Biochemist: The target is a DUF1659 domain-containing protein from Pediococcus: MEKNWLKTAVAVTMSGEGHEDGLKRSFANMPEVVTDDQIKGLGNVLEAVSNDKFDFATVTTTEKIVNN

The starting antibody Fv, numbered sequentially along each chain, is: VH: QVQLQESGPGLVKPSETLSLTCTVSGFSISKAYLHWVRQAPGKGLEWLGVIKNAATTTYNTPFTSRLTISVDTSKNQFSLKLSSVTAADTAVYYCARLRLSALAHWGQGTLVTVSS VL: EIVLTQSPDFQSVTPKEKVTITCRASQSVEFYLHWYQQKPDQSPKLLIKHVSTSESGIPSRFSGSGSGTDFTLTINSLEAEDAATYYCQQKDDGLLTFGQGTKLEIK

Structure prediction before any mutation:
């Protein structure tokens, strides 16, 4: 079995007045490995340019499994 | 401090309209997601509906024909009207504020009894 | 409509025991599953949000786990004050549903 990384995406959920149930912002084409510090930095930027609070993020990794 | 408090008549006759008010403080009522939930004696929690941003309502399916939720921003109140009540509508009624899909803040609840 | 089914409906438990309550969803709710505690004659109180995140001030003996359709609330070393009814809740497409509740009584 051979495993090949294809893509990684990050979705950040923010909340604030008017969207207290959350507003999701998606980021495709991320590096294969996304560290906790990189996620925290992204959240900090999004807080700095909005009136919203960073609540959580989800990381999705897609891999191809080849039977050889 | 976030507070929610229900008020209204404790007794309503069958076929009449149940009318309750929730008075809120500590947050912007015009920017919040505000819910009604009820609990029949000895039973579980039943979600009734929500008003979002003092404008958009969504009601639980069984209640779509009888339920109205509205906001009076000048009084920091939102209200529930449930028409054509029966004994099955006897319950403690709660108002609550949603954040991130969870009901984070609740009122104390008020018992409404439907009886002749 | 997503149905949440809790188990058990009722359990009589001894202090200091580990207690496990389950909640099963009829469809995936991903991580949007929350737990509430309701003591007699009180309003429900949010305990755990998004499966496993404790609200501020909640004792560390409460923890949540699971994903998708199967979720668990665990009370490590139960205390007498934990006698209450526990509810799971989800939100999908603007609609909220609760599990039927699990009542814990202390012997």
């Amino acid at each position: 079995m051979e495993k090949n990384w294809l893509k990684t995406a990050v979705a950040v959920t923010m909340s604030g007045e008017g969207h207290e149930d959350g507003l999701k912002r998606s980021f495709a084409n991320m590096p294969e490995v996304v560290t906790d510090d990189q996620i925290k930095g992204l959240g900090n930027v999004l807080e700095a340019v909005s009136n919203d609070k960073f609540d959580f993020a989800t990381v999705t990794t897609t891999e191809k499994i080849v039977n050889n | 401090q976030v507070q929610l408090q229900e008020s209204g008549p404790g007794l309503v006759k069958p076929s009449e309209t149940l009318s309750l008010t929730c008075t809120v403080s500590g947050f912007s009522i015009s920017k919040a997601y505000l819910h009604w939930v009820r609990q029949a004696p000895g039973k579980g929690l039943e979600w009734l509906g929500v008003i979002k941003n003092a404008a958009t309502t969504t009601y639980n399916t069984p209640f779509t024909s009888r339920l109205t939720i509205s906001v009076d921003t000048s009084k920091n109140q939102f209200s529930l009207k449930l028409s054509s009540v029966t004994a099955a509508d006897t319950a403690v009624y709660y108002c609550a504020r949603l954040r991130l899909s969870a009901l984070a803040h609740w009122g104390q609840g008020t018992l409404v009894t439907v009886s002749s | 409509e997503i149905v949440l089914t809790q188990s058990p409906d009722f359990q009589s438990v001894t202090p200091k025991e580990k207690v496990t309550i389950t909640c099963r969803a009829s469809q995936s709710v991903e991580f949007y599953l929350h737990w509430y505690q309701q003591k007699p004659d009180q309003s429900p109180k949010l305990l755990i949000k998004h499966v496993s995140t404790s609200e501020s001030g909640i004792p560390s003996r409460f923890s949540g786990s699971g994903s998708g359709t199967d979720f668990t609330l665990t009370i490590n070393s139960l205390e007498a004050e934990d006698a209450a009814t526990y509810y799971c809740q989800q939100k999908d497409d603007g609609l909220l549903t609760f599990g039927q509740g699990t009542k814990l009584e202390i012997k």

All structures and binding effects here come from computation rather than measurement.

The first step pairs heavy-chain p.Leu98Tyr and p.Leu100Lys. Leu98 rests against target Asp21, while Leu100 touches target Ser15 and Asp55 and shares a backbone hydrogen bond with Glu20. Might this variant be expected to bind more poorly?

Structural biologist: No; predicted binding is similar, so the baseline stays. Tyr98 reaches target Glu20 as well as Asp21, while Lys100 still bonds to Glu20 but gives up the leucine's packing. Gain and loss may cancel.

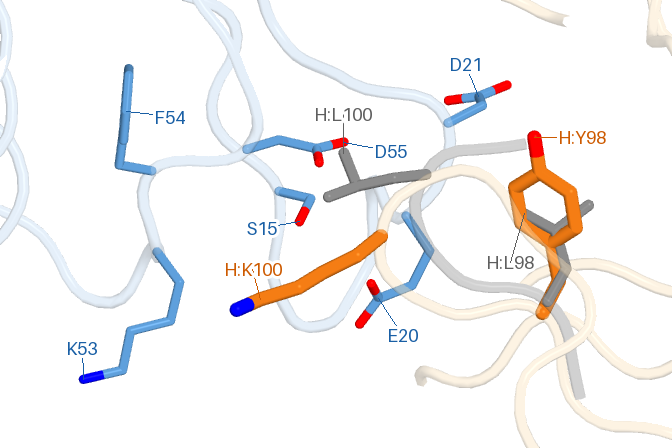
Heavy-chain p.Leu98Tyr and p.Leu100Lys, with old side chains gray, new ones orange, and target residues including Ser15, Glu20, Asp21 and Asp55 blue. The close-ups each come from a single predicted structure, whose polar contacts are dashed; the text follows the consensus of the predictions, so the two can differ.

Biochemist: Next come heavy-chain p.Arg99Lys and p.Ser101Phe. Arg99 forms a salt bridge with target Glu20, and Ser101 makes a backbone hydrogen bond to target Asp21. Is binding up, down or flat?

Structural biologist: Flat, by prediction, and neither edit is kept. Lys99 only grazes target Glu20. Phe101 spreads across target Thr13, Asp21, Gly22, Asp55 and Phe56 and bonds to the Glu20 backbone, perhaps offsetting the lost salt bridge.

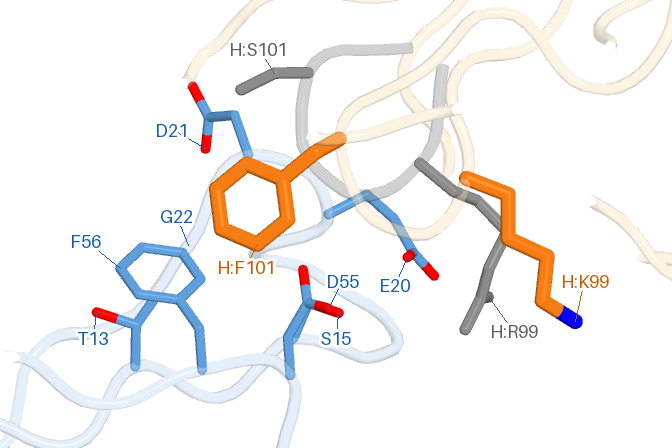
Heavy-chain p.Arg99Lys and p.Ser101Phe near target Thr13, Glu20, Asp21, Asp55 and Phe56.

Biochemist: Light-chain p.Asp92Tyr changes a CDR-L3 residue with no lasting target contact. How would you characterise the outcome?

Structural biologist: Predicted binding is essentially unchanged, and the baseline stands. The tyrosine doesn't engage the target either, which probably explains it.

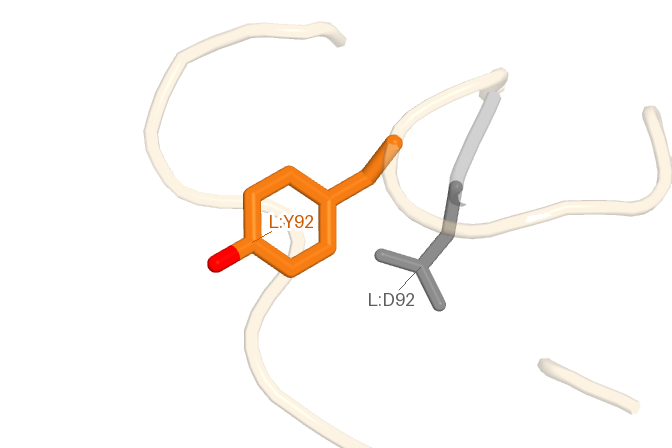
Light-chain p.Asp92Tyr, with no target residue near enough to draw.

Biochemist: Heavy-chain p.Leu98Thr shortens the CDR-H3 leucine lying against target Asp21. Is the binder improved?

Structural biologist: It appears not; modelled binding hardly moves, so Leu98 stays. The threonine touches target Glu20 instead, suggesting some tolerance at this position.

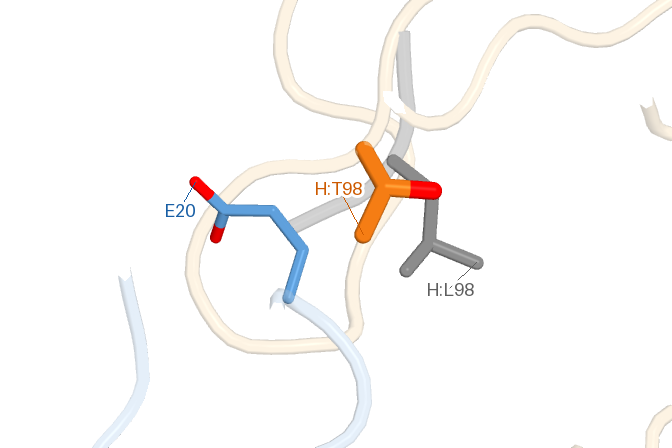
Heavy-chain p.Leu98Thr beside target Glu20.

Biochemist: Now take heavy-chain p.Tyr33Thr in CDR-H1 and light-chain p.Tyr32Phe in CDR-L1. The tyrosines contact target Asp21 and Phe56, respectively. Does this variant hold on more tightly?

Structural biologist: Seemingly yes, in the prediction, and it becomes the baseline. Heavy-chain Thr33 makes a backbone hydrogen bond to target Glu20, and light-chain Phe32 keeps the Phe56 contact. Heavy-chain Lys52 now packs against target Asp21, while light-chain Lys91 stops doing so. The smaller threonine may give the target's acidic loop room to settle, though neither edit is tested alone.

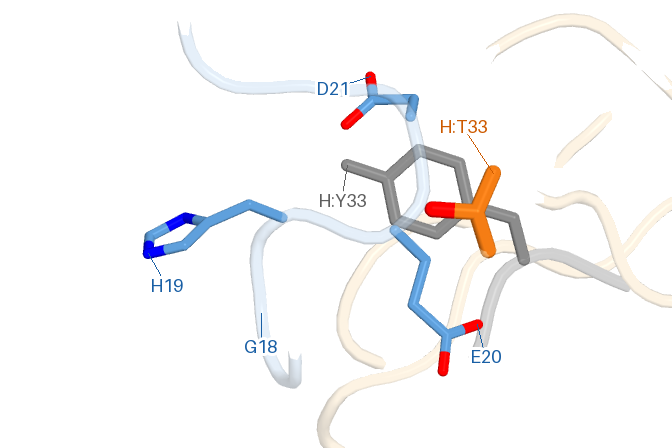
Heavy-chain p.Tyr33Thr beside target Gly18, His19, Glu20 and Asp21.

Biochemist: Heavy-chain p.Asn53Asp alters a CDR-H2 residue that touches target Gly18 and hydrogen-bonds to its backbone. Might we expect poorer binding?

Structural biologist: Yes, far poorer binding is expected, so Asn53 stays. No reliable pose emerges, leaving the reason uncertain. Aspartate lacks the amide's hydrogen-bond donor and would bring negative charge to an already acidic loop.

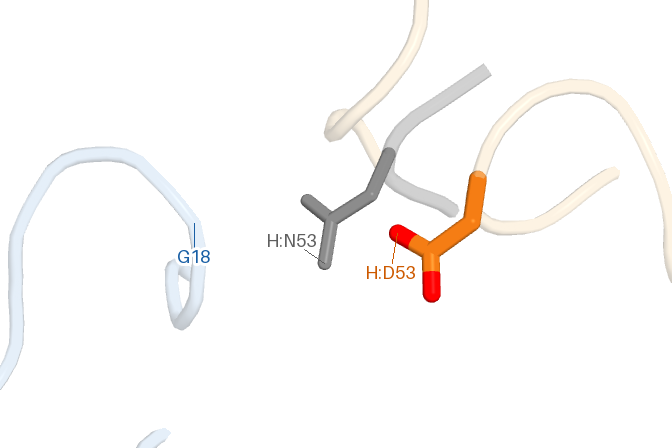
Heavy-chain p.Asn53Asp beside target Gly18.

Biochemist: The next step combines heavy-chain p.Thr33Tyr and p.Arg99Leu. Thr33 has its backbone bond to target Glu20, while Arg99 now only brushes target Ser15 and Glu20. Up, down or flat?

Structural biologist: Down, as computed, and the baseline holds. Tyr33 retains the bond and presses on target Glu20 and Asp21, and Leu99 touches Glu20. However, heavy-chain Lys52 loses its packing and salt bridge with target Asp21. The returning ring may crowd it out, although the leucine could also contribute.

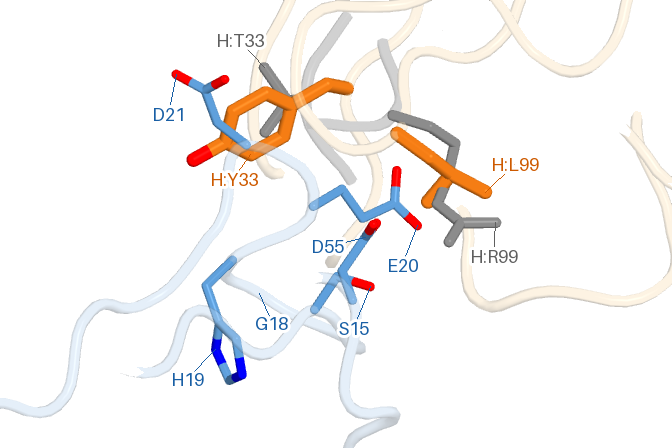
Heavy-chain p.Thr33Tyr and p.Arg99Leu near target Ser15, Gly18, Glu20 and Asp21.

Biochemist: Heavy-chain p.Thr33Tyr now comes with heavy-chain p.Leu100Lys. Both old residues make backbone bonds to target Glu20, and Leu100 also leans on target Asp55. Characterise the outcome.

Structural biologist: Impaired binding is predicted, so both edits are dropped. The pose shifts, with Tyr33 lying along target Gly18 to Asp21 and Lys100 meeting target Lys53. Heavy-chain Lys31, Lys52 and Asn53 each lose a contact with the target loop. Bulk at position 33 or neighbouring positive charges could be responsible.

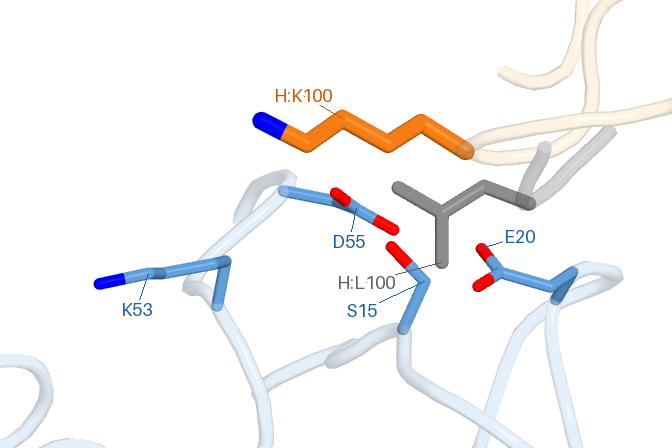
Heavy-chain p.Leu100Lys near target Ser15, Glu20, Lys53 and Asp55.

Biochemist: Consider heavy-chain p.Lys31Glu with light-chain p.Phe31Asn. The lysine has a salt bridge to target Glu17 and a backbone bond to Gly18; the phenylalanine sits against target Phe56. Keep or toss?

Structural biologist: Toss; predicted binding worsens greatly, with no dependable pose to inspect. Repulsion between the new glutamate and target Glu17 is plausible, but its effect can't be separated from losing the ring.

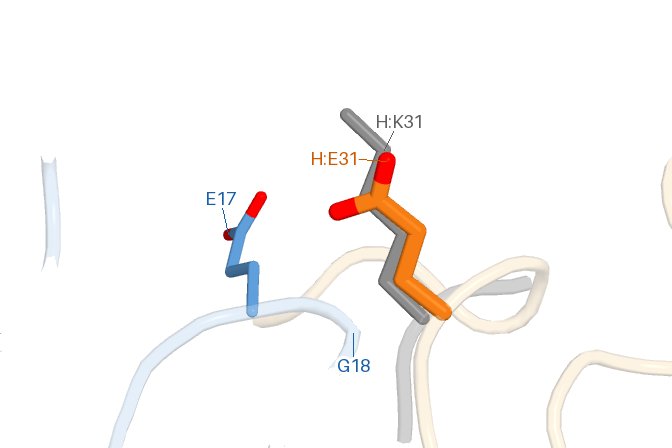
Heavy-chain p.Lys31Glu beside target Glu17 and Gly18.

Biochemist: Next are heavy-chain p.Ser28Asn and light-chain p.Phe31Ser. Ser28 skims target Glu17, and Phe31 contacts target Phe56. Does this variant grip more tightly?

Structural biologist: Seemingly yes; tighter binding is predicted, and both edits enter the baseline. Asn28 still only skims target Glu17, and Ser31 has no stable contact. Elsewhere, heavy-chain Ser101 and light-chain His50 gain hydrogen bonds to target Asp55, while heavy-chain Leu100 loses its bond to target Glu20. The benefit may therefore be indirect.

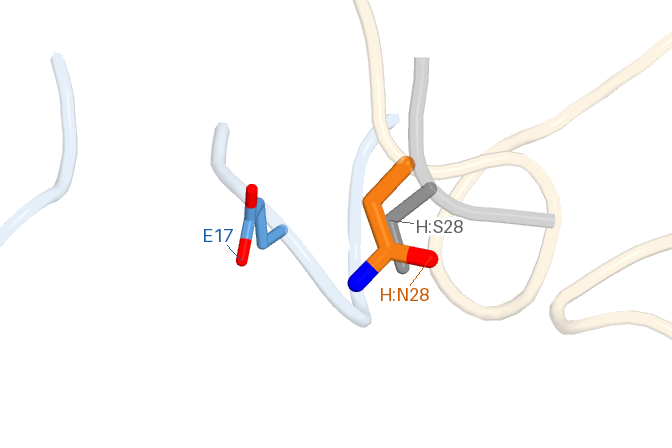
Heavy-chain p.Ser28Asn beside target Glu17.

Biochemist: Heavy-chain p.Asn28Tyr and p.Ser101Phe replace that asparagine near target Glu17 and the serine bonded to target Asp55. Might this variant bind more poorly?

Structural biologist: Yes, much poorer binding is expected, with no trustworthy pose, so the baseline stays. Phe101 is tolerated in the earlier pairing, but now it removes a serine that bonds to target Asp55. That could matter, as could Tyr28.

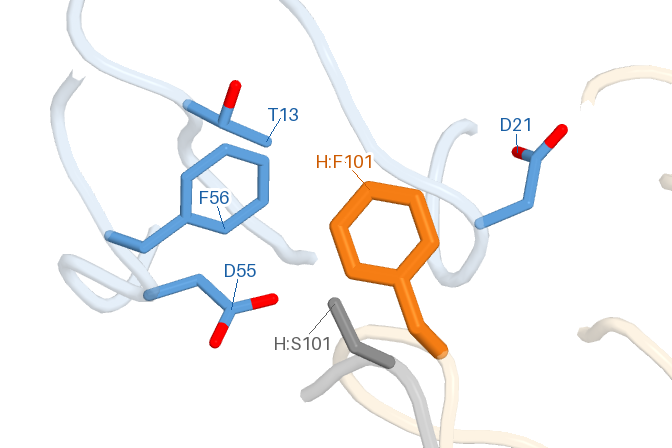
Heavy-chain p.Ser101Phe, overlaid on the baseline pose, near target Thr13, Asp21, Asp55 and Phe56.

Biochemist: Heavy-chain p.Arg99Phe replaces an arginine that has no persistent target contact in this baseline. Is binding up, down or flat?

Structural biologist: Up, by prediction, making this the baseline. Phe99 nestles against target Ser15, Glu20 and Lys53. Heavy-chain Leu100 gains a backbone bond to target Ser15, and heavy-chain Thr33 packs against target Asp21. The ring probably fits against the hydrocarbon portions of the glutamate and lysine, steadying CDR-H3.

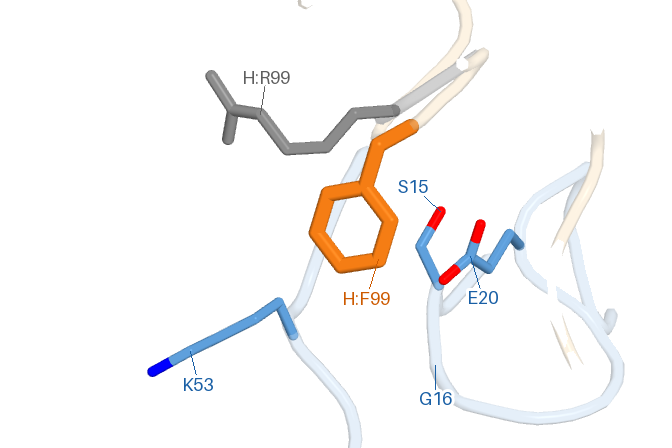
Heavy-chain p.Arg99Phe among target Ser15, Gly16, Glu20 and Lys53.

Biochemist: Now come heavy-chain p.Lys31Tyr and light-chain p.His50Thr. Lys31 lies against target Glu17 and Gly18, bonding to the latter's backbone. His50, in CDR-L2, bonds to target Asp55 and touches Phe56. How would you characterise this one?

Structural biologist: Severely impaired binding is predicted, and neither edit survives. Tyr31 preserves the lysine's contacts, but Thr50 loses touch with the target, and heavy-chain Phe99 loses its packing. That points toward the histidine's removal, without isolating it.

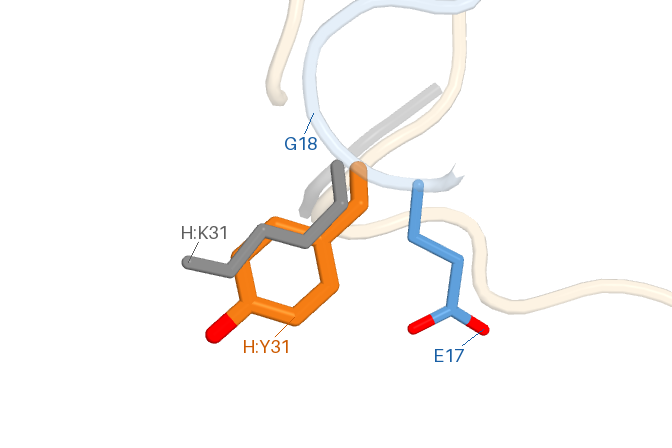
Heavy-chain p.Lys31Tyr beside target Glu17 and Gly18.

Biochemist: Take heavy-chain p.Asn28Arg with heavy-chain p.Leu100Lys. Asn28 scarcely reaches target Glu17; Leu100 contacts target Ser15, Lys53 and Asp55, with a backbone bond to Ser15. Is the binder improved?

Structural biologist: It appears not; computed binding worsens sharply, and the baseline remains. Arg28 gains a salt bridge to target Glu17, but Lys100 trades the leucine's contacts for a backbone bond to target Glu20. That glutamate loses its links to heavy-chain Thr33 and Arg97. These losses probably outweigh a new charge pair at the edge.

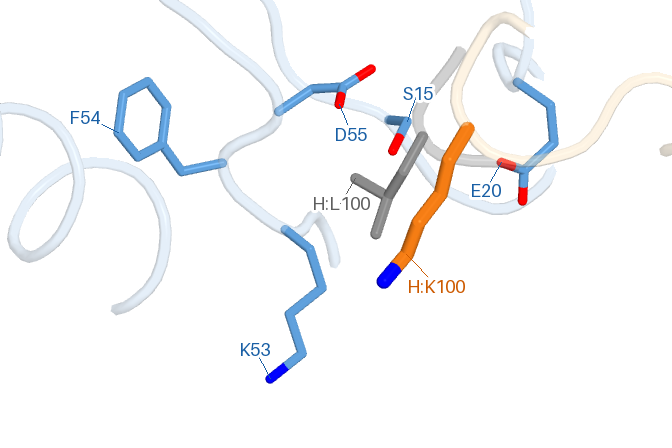
Heavy-chain p.Leu100Lys near target Ser15, Glu20, Lys53, Phe54 and Asp55.

Biochemist: Heavy-chain p.Phe99Ile replaces the ring lying against target Ser15, Glu20 and Lys53. Keep or toss?

Structural biologist: Toss; predicted binding is far worse. Ile99 reaches only target Glu20, and heavy-chain Leu100 loses its bond to target Ser15 and its packing against Lys53. Hydrophobicity alone seems insufficient, so the ring's reach and flat shape probably matter.

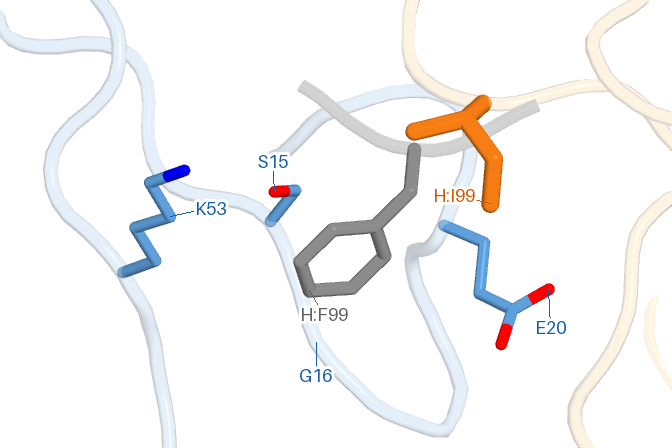
Heavy-chain p.Phe99Ile among target Ser15, Gly16, Glu20 and Lys53.

Biochemist: Which design comes out best overall?

Structural biologist: The one carrying heavy-chain p.Ser28Asn, p.Tyr33Thr and p.Arg99Phe with light-chain p.Phe31Ser and p.Tyr32Phe. Its interface is modelled confidently, and it is predicted to bind far better than the starting antibody: VH: QVQLQESGPGLVKPSETLSLTCTVSGFNISKATLHWVRQAPGKGLEWLGVIKNAATTTYNTPFTSRLTISVDTSKNQFSLKLSSVTAADTAVYYCARLFLSALAHWGQGTLVTVSS VL: EIVLTQSPDFQSVTPKEKVTITCRASQSVESFLHWYQQKPDQSPKLLIKHVSTSESGIPSRFSGSGSGTDFTLTINSLEAEDAATYYCQQKDDGLLTFGQGTKLEIK

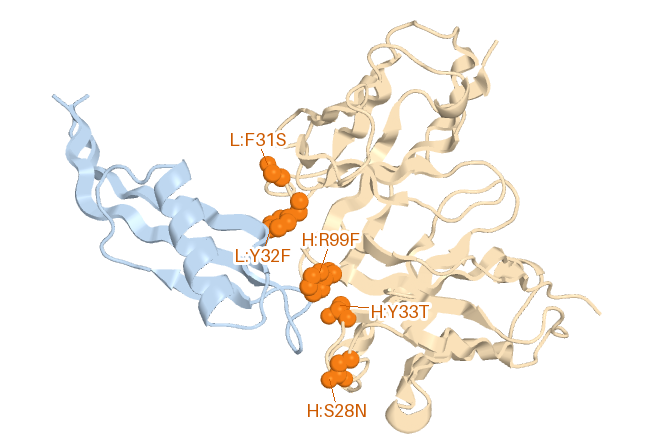
The whole final complex, with the target pale blue, the binder pale orange and side chains differing from the start as orange spheres.

Biochemist: So what does this target want from a binder?

Structural biologist: The predictions favor hydrogen bonds and positive charge around the target's loop from Glu17 to Asp21. Heavy-chain Lys31 and Asn53 hold target Gly18, while heavy-chain Arg97 and Lys52 pair with target Glu20 and Asp21, respectively. A small residue such as threonine seems to suit heavy-chain position 33.

Along the target's strands, they favor an aromatic ring at heavy-chain 99 and leucine at 100, covering target Ser15 and Lys53. Heavy-chain Ser101 and light-chain His50 supply polar partners for target Asp55, and light-chain Phe32 and His50 set rings against target Phe56.

The clearest things to avoid are aspartate at heavy-chain 53 and isoleucine in place of the ring at 99. Paired edits also caution against heavy-chain Glu31, Tyr33 and Lys100, and against replacing the partners of target Asp55 once those bonds form.